Engineer: The surface this nanobody covers is a patch of helices, a strand and nearby loops on a hotdog fold thioesterase from Natronoglycomyces albus.

Target: MSAGALGKWMGIDAIRADSTGSEARMPVEGNTQPYGLLHGGATAALCETVGSVSAMLHAGPGKIAVGVDLNITHHRPVMDGYIVAKATAAHLGRTSAVYEIVVTTEEEGKRVATARLSCTIMPDPTA

Starting nanobody: QVQLVESGGGLVRPGGSLRLSCAASGSTLQAYSFGWYRQAPGKQRELVARISFVGSTTYADSVKGRFTISRDNAKNAVYLQMNSLKPEDTAVYYCNAESVFNDDLEYWGQGTQVTVSS

A model of the two together, with the target as the first chain:
Amino acid sequence: MSAGALGKWMGIDAIRADSTGSEARMPVEGNTQPYGLLHGGATAALCETVGSVSAMLHAGPGKIAVGVDLNITHHRPVMDGYIVAKATAAHLGRTSAVYEIVVTTEEEGKRVATARLSCTIMPDPTA
Amino acid sequence: QVQLVESGGGLVRPGGSLRLSCAASGSTLQAYSFGWYRQAPGKQRELVARISFVGSTTYADSVKGRFTISRDNAKNAVYLQMNSLKPEDTAVYYCNAESVFNDDLEYWGQGTQVTVSS
């Protein structure tokens, strides 16, 4: 299962990944809304990605983690450079996983967004 | 960036065993899936075995039951245990890594020769 086609288009690059949390970076360039600011939907997709990778690592072989809810609050516009999303596990269960995600600017560490991703863990339908 | 170096290839008689190793270096390797591919002279490169970033495995029909892929994230290594080798398994074997985050982040090793011959 490749999770990477959207990540390719968005330029997502991983910093860290494990079941307790993941970090990834993404450029503003190529992910802008019409006035040149980072599109909030791109930030949300980055959050979904870092949370889902950790949830999949928690689920392990033979299972998948599927996003159920993503809540995101946008705090700060970004015009250039990179943003970093850091997911941290809030709950790691047998049938569910929840991650809290903080998004910051890479260079200065300013908070860009706050998110929560909830996932359901189920058997891999392709197994 | 990720670099992959294969080792463990060689000459072996039919029915023998060989263990290929792929040493990976780079960051965030736990977020990569890995595969072994092979290419015999005059043939297209084909998938032999693949192991996902969560440890799920898949195998080509021609090697099921004989070959086992595994990974050791602590050592950043991927292995292909090849048992009951046949002359048809003769090929250059390549290690491949693909990021779970981004399909453009794909890397190949230089390959290691496996020859199965009497």

What holds them together?

Analyst: All structures and binding effects here are inferred by computation, not observed. Numbering is sequential along each chain. The binder's CDR1 lies along target A14 to A17, CDR2 covers target V53, M56 and L57, and CDR3 reaches target G4, K8, I12 and T49. Each step is compared with the parent, the best design so far.

Engineer: Do F to Y at position 53 and N to I at 102 gain affinity?

Analyst: No, predicted affinity falls sharply, and no reliable binding mode emerges. In the parent, binder F53 rests on the hydrophobic helix, while N102 hydrogen-bonds to target I12's backbone. Tyrosine adds a polar hydroxyl and isoleucine has no side-chain donor, so either could be responsible.

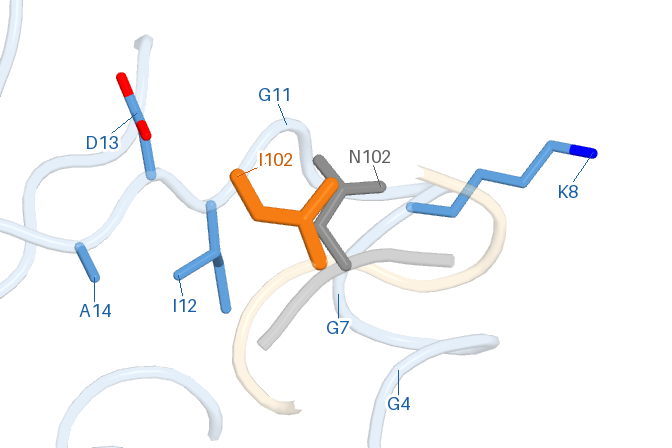
N to I at 102, overlaid on the parent's pose near target G7, K8 and I12, with the old side chain gray, the new orange and the target blue. Each close-up shows one of several predicted models, with close polar atoms joined by dashes; some don't hold up in repeat predictions, and the text doesn't count them.

Engineer: Do V to A at 54 and D to L at 103 undermine the parent?

Analyst: Yes, predicted binding weakens. Binder V54 lies against target M56, L57 and G60, whereas alanine only grazes that area. L103 keeps the backbone hydrogen bond to target G4 but loses aspartate's bonds to S2 and A5.

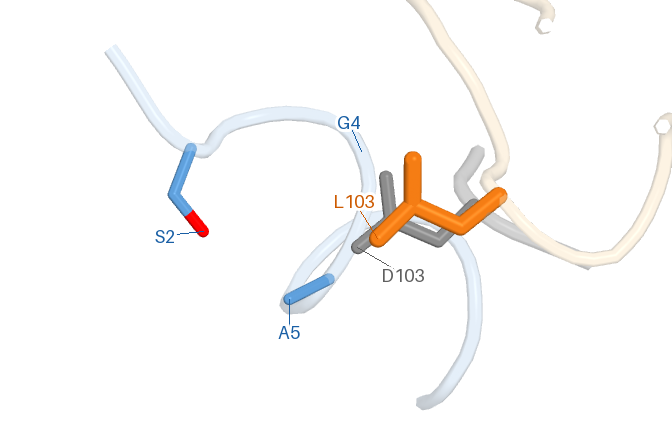
D to L at 103, beside target S2, G4 and A5.

Engineer: How would you categorise A to D at 31 with D to S at 104?

Analyst: Strongly affinity-reducing in the prediction, with no dependable pose. Aspartate puts a charge where binder A31 brushes target A17, and serine cannot keep D104's salt bridge to target K8. Their effects cannot be separated.

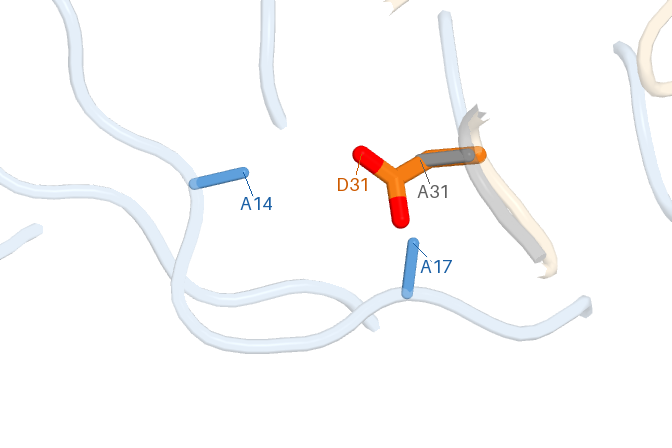
A to D at 31, near target A14 and A17.

Engineer: Does Q to T at 30 with F to V at 101 gain or lose affinity?

Analyst: It gains predicted affinity and becomes the parent. Binder T30 preserves glutamine's hydrogen bond to target A17's backbone. V101 still contacts target I12, A14 and T49 but gives up A24, V50 and V53. A smaller side chain may sit more comfortably, though the contacts alone don't explain the gain.

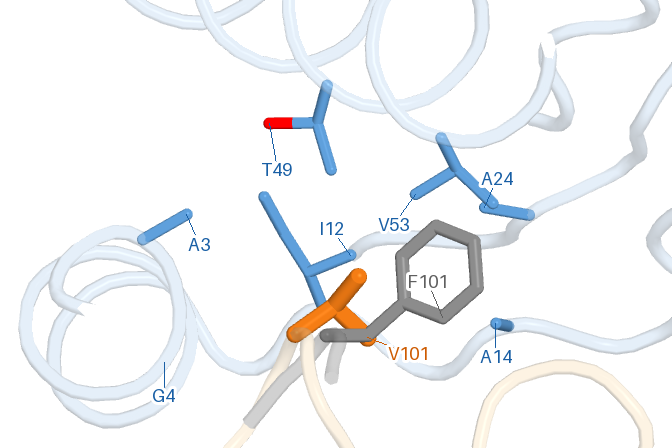
F to V at 101, among target I12, A14, A24, T49 and V53.

Engineer: How do N to H at 102 and D to T at 103 change binding?

Analyst: They erode predicted binding severely, leaving the pose uncertain. Binder N102 and D103 hydrogen-bond to the target backbone at I12, G4 and A5. A bulkier ring and a branched side chain may disturb that geometry.

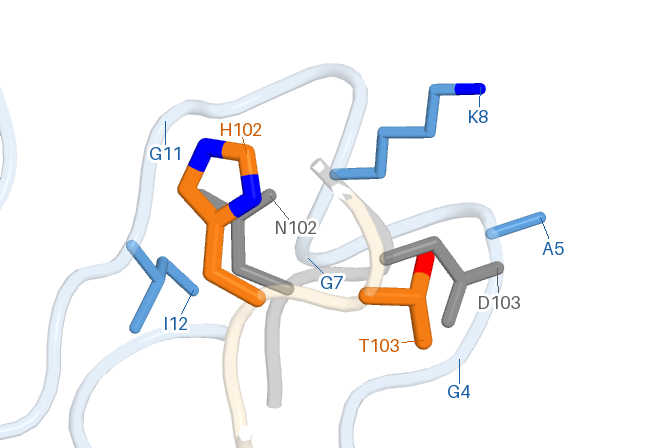
N to H at 102 and D to T at 103, near target G4, A5, K8 and I12.

Engineer: Can I order A to G at 31 with F to Y at 53 without losing binding?

Analyst: No, binding is expected to drop steeply, and the model finds no trustworthy pose. Glycine removes a methyl near target A14 and may loosen CDR1. Tyrosine brings a hydroxyl toward target M1, M56 and L57. Both tyrosine variants fare badly, but each carries another mutation.

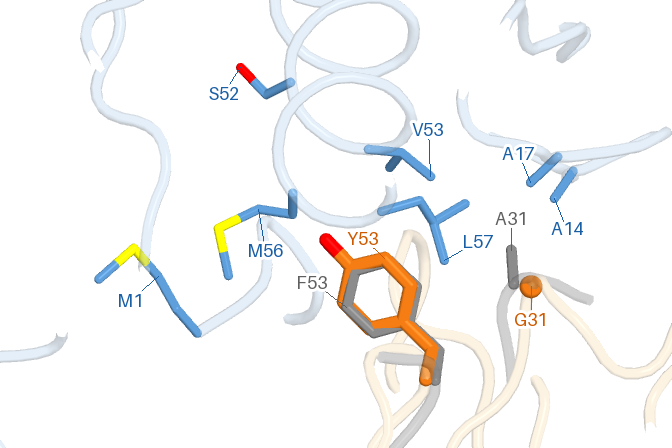
F to Y at 53 and A to G at 31, near target A14, A17, M56 and L57.

Engineer: Is A to I at 31 with V to F at 101 a gain in affinity?

Analyst: No, it is a large predicted loss. Binder I31 presses on target A14 and A17, and F101 regains V50 and V53. However, binder D103 loses its hydrogen bonds to G4 and A5, and T30 its packing on A17. The added bulk may displace neighbours.

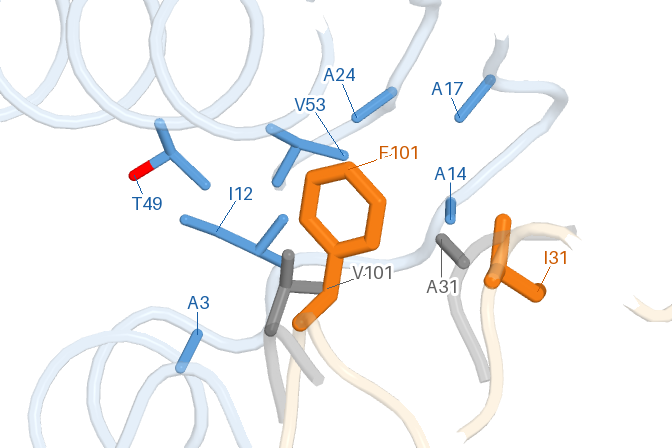
V to F at 101 and A to I at 31, among target I12, A14, A17, T49 and V53.

Engineer: Do V to F at 100 and D to Y at 103 undermine what works?

Analyst: Yes, modelled binding declines. Binder F100 reaches target V53, where valine only skims the N-terminus. Y103 lies against target G4, A5 and K8 without aspartate's hydrogen bonds, and the extra packing apparently fails to compensate.

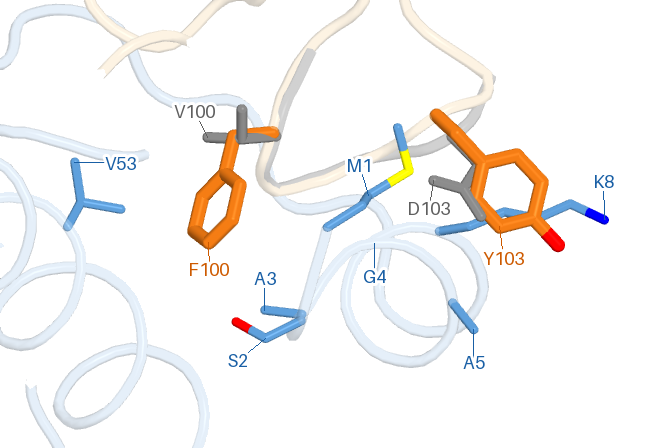
D to Y at 103 and V to F at 100, near target G4, A5, K8 and V53.

Engineer: Which category fits D to V at 103 with D to L at 104?

Analyst: Affinity-reducing, by a wide predicted margin. Both new side chains touch target K8, but the salt bridge and the hydrogen bonds to G4 and A5 disappear. Hydrophobic groups seem poor replacements on this polar edge.

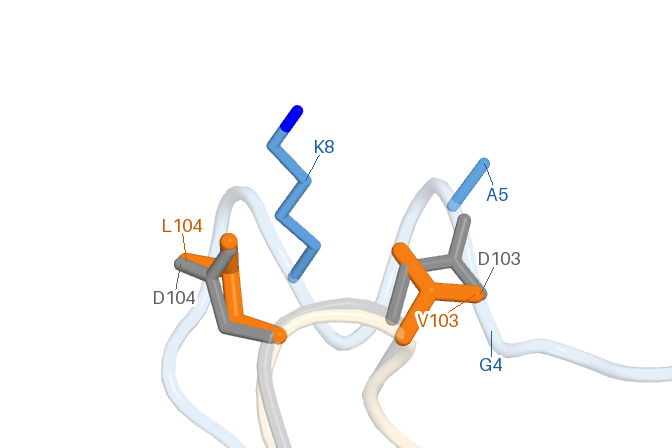
D to V at 103 and D to L at 104, beside target G4, A5 and K8.

Engineer: Does F to P at 53 with D to T at 103 gain or lose affinity?

Analyst: It loses predicted affinity. Binder P53 keeps target M56 but lets go of M1 and L57, probably because its ring is too short. T103 hardly reaches the target and lacks aspartate's hydrogen bonds.

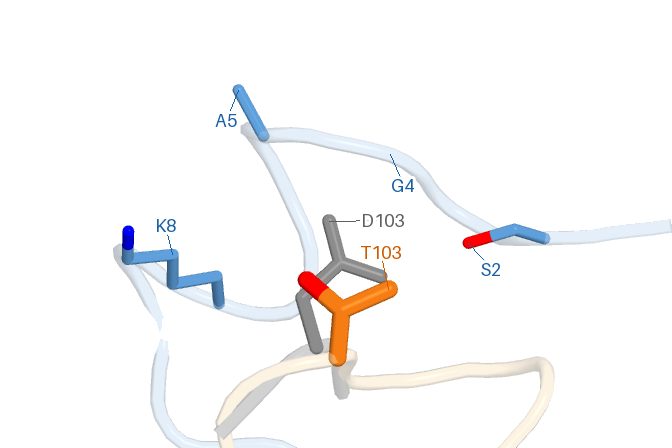
D to T at 103, near target S2, G4, A5 and K8.

Engineer: Briefly, what do A to G at 31 and N to D at 102 do?

Analyst: They greatly erode predicted binding, with no convincing pose. Aspartate resembles asparagine in shape but cannot donate a side-chain hydrogen bond, which may matter beside target I12's backbone. Glycine at binder position 31 could also contribute.

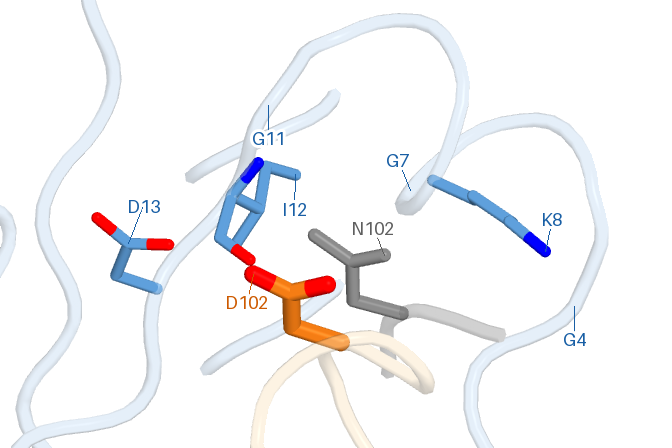
N to D at 102, near target G7, K8 and I12.

Engineer: Can I safely order V to W at 100 with N to S at 102?

Analyst: No, expect much weaker binding. Binder W100 spreads over target A3, S52, V53 and M56, with a backbone hydrogen bond to S2. Yet the shorter S102 loses the bond to target I12, and binder T30 loses its bond to A17. Those anchors may matter more than added surface.

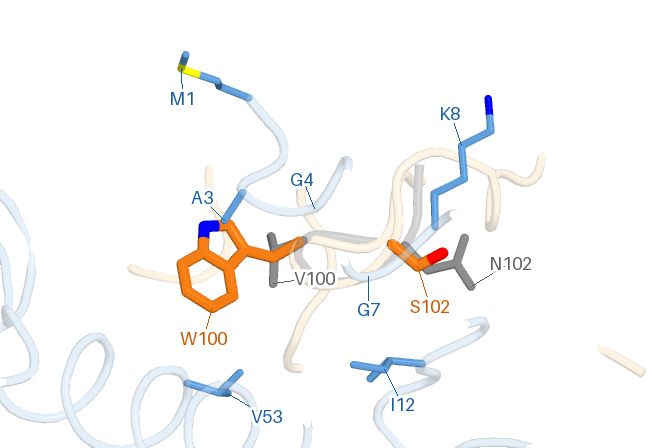
V to W at 100 and N to S at 102, among target A3, K8, I12 and V53.

Engineer: Do S to G at 56 and V to F at 101 raise affinity?

Analyst: No, computed affinity drops substantially. Glycine gives up a faint contact with target P61 and G62. Binder F101 again reaches deeper while T30 loses its packing on target A17. That repeat suggests phenylalanine crowds the site, without isolating it.

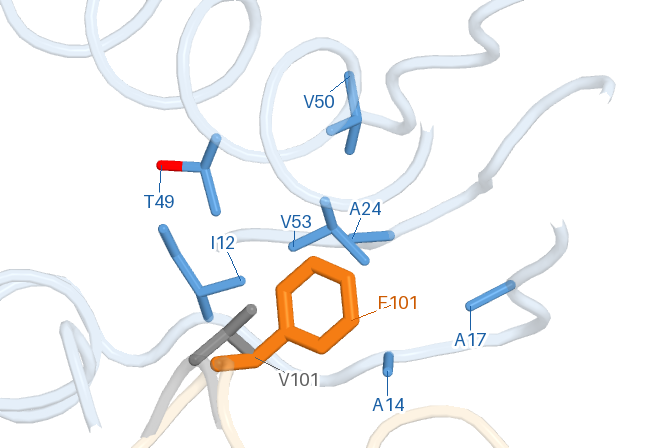
V to F at 101, among target I12, A14, A24, T49, V50 and V53.

Engineer: Do S to N at 99 and D to S at 103 undermine the parent?

Analyst: No, they build on it with a large predicted gain, making the new parent. Binder S99 has no lasting contact, whereas N99 hydrogen-bonds to target D13 and A14's backbone. Binder A31 also settles against A14 and R16. S103 surrenders the bonds to G4 and A5, so those are dispensable here. The new strand contacts plausibly drive the gain, though neither mutation appears alone.

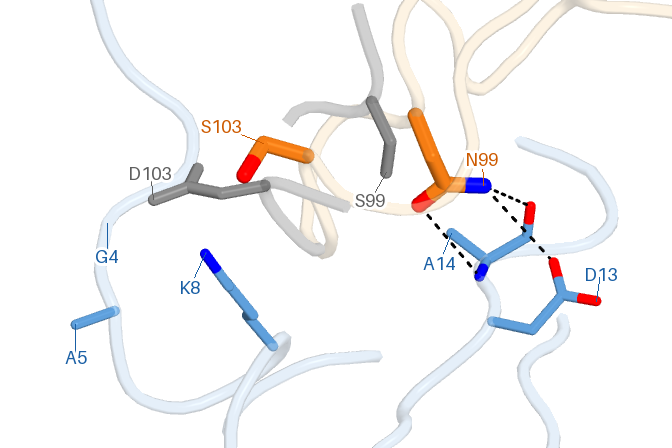
D to S at 103 and S to N at 99, near target G4, K8, D13 and A14.

Engineer: How do you classify G to H at 55 with N to L at 99?

Analyst: As heavily affinity-reducing in the model. Binder H55 only brushes target P61. L99 still touches D13 and A14 but loses asparagine's hydrogen bonds, and CDR1 packing loosens. This supports a polar role at 99, although replacing glycine may also strain CDR2.

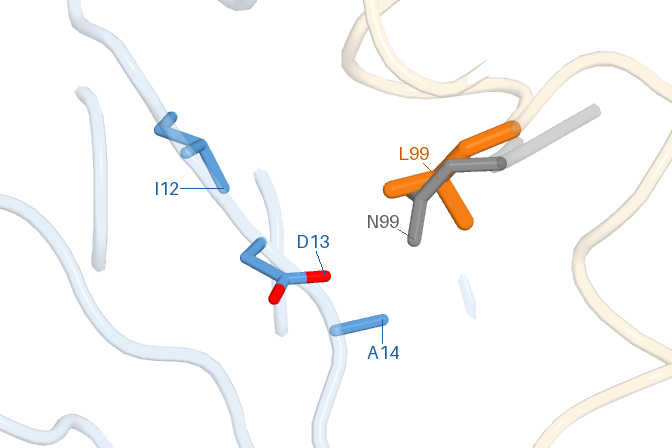
N to L at 99, beside target I12, D13 and A14.

Engineer: Does T to S at 28 with S to N at 56 gain or lose affinity?

Analyst: Neither; predicted affinity is roughly conserved, and the parent stays. Binder position 28 grazes target I15 either way. N56 adds contact with target P61 and a hydrogen bond to G62's backbone, perhaps too exposed to be worth much.

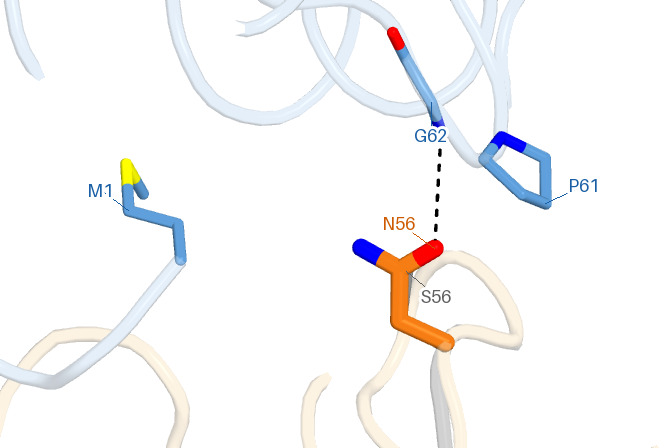
S to N at 56, near target P61 and G62.

Engineer: How do F to M at 34 and D to A at 104 change binding?

Analyst: They boost predicted binding, and both are kept. Neither residue at binder position 34 steadily touches the target. A104 still meets target K8 without the salt bridge, so that bridge is not essential. The contacts don't explain this improvement.

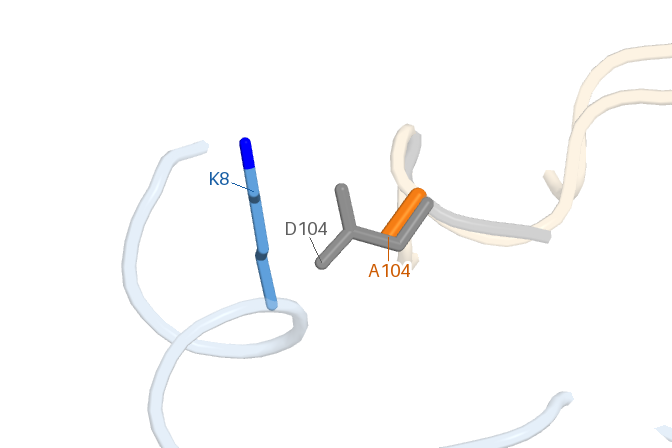
D to A at 104, beside target K8.

Engineer: Which design is best overall?

Analyst: This one, with a confidently modelled interface and far better predicted binding than the start. It carries T30, M34, N99, V101, S103 and A104.

Final nanobody: QVQLVESGGGLVRPGGSLRLSCAASGSTLTAYSMGWYRQAPGKQRELVARISFVGSTTYADSVKGRFTISRDNAKNAVYLQMNSLKPEDTAVYYCNAENVVNSALEYWGQGTQVTVSS

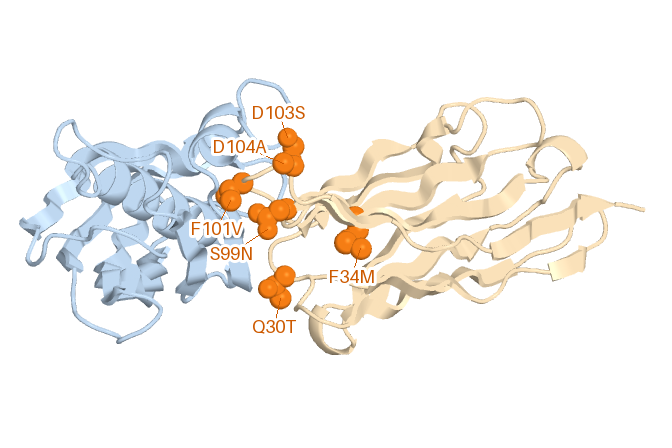
The final complex, target pale blue and binder pale orange, with side chains changed from the start as orange spheres.

Engineer: What does this target want from a binder?

Analyst: The predictions favor polar anchors along the target's strand and adjoining loop: binder T30 to A17, N99 to D13 and A14, and N102 to I12. They favor compact nonpolar residues at binder positions 31 and 101, with F53 and V54 covering the hydrophobic helix around target M56 and L57. Small serine and alanine suit binder positions 103 and 104.

They disfavor replacing either asparagine anchor, altering A31 or F53, adding aromatic bulk at 100 or 101, and putting larger hydrophobic groups at 103 or 104. Because the mutations come in pairs, each single-position preference remains an inference.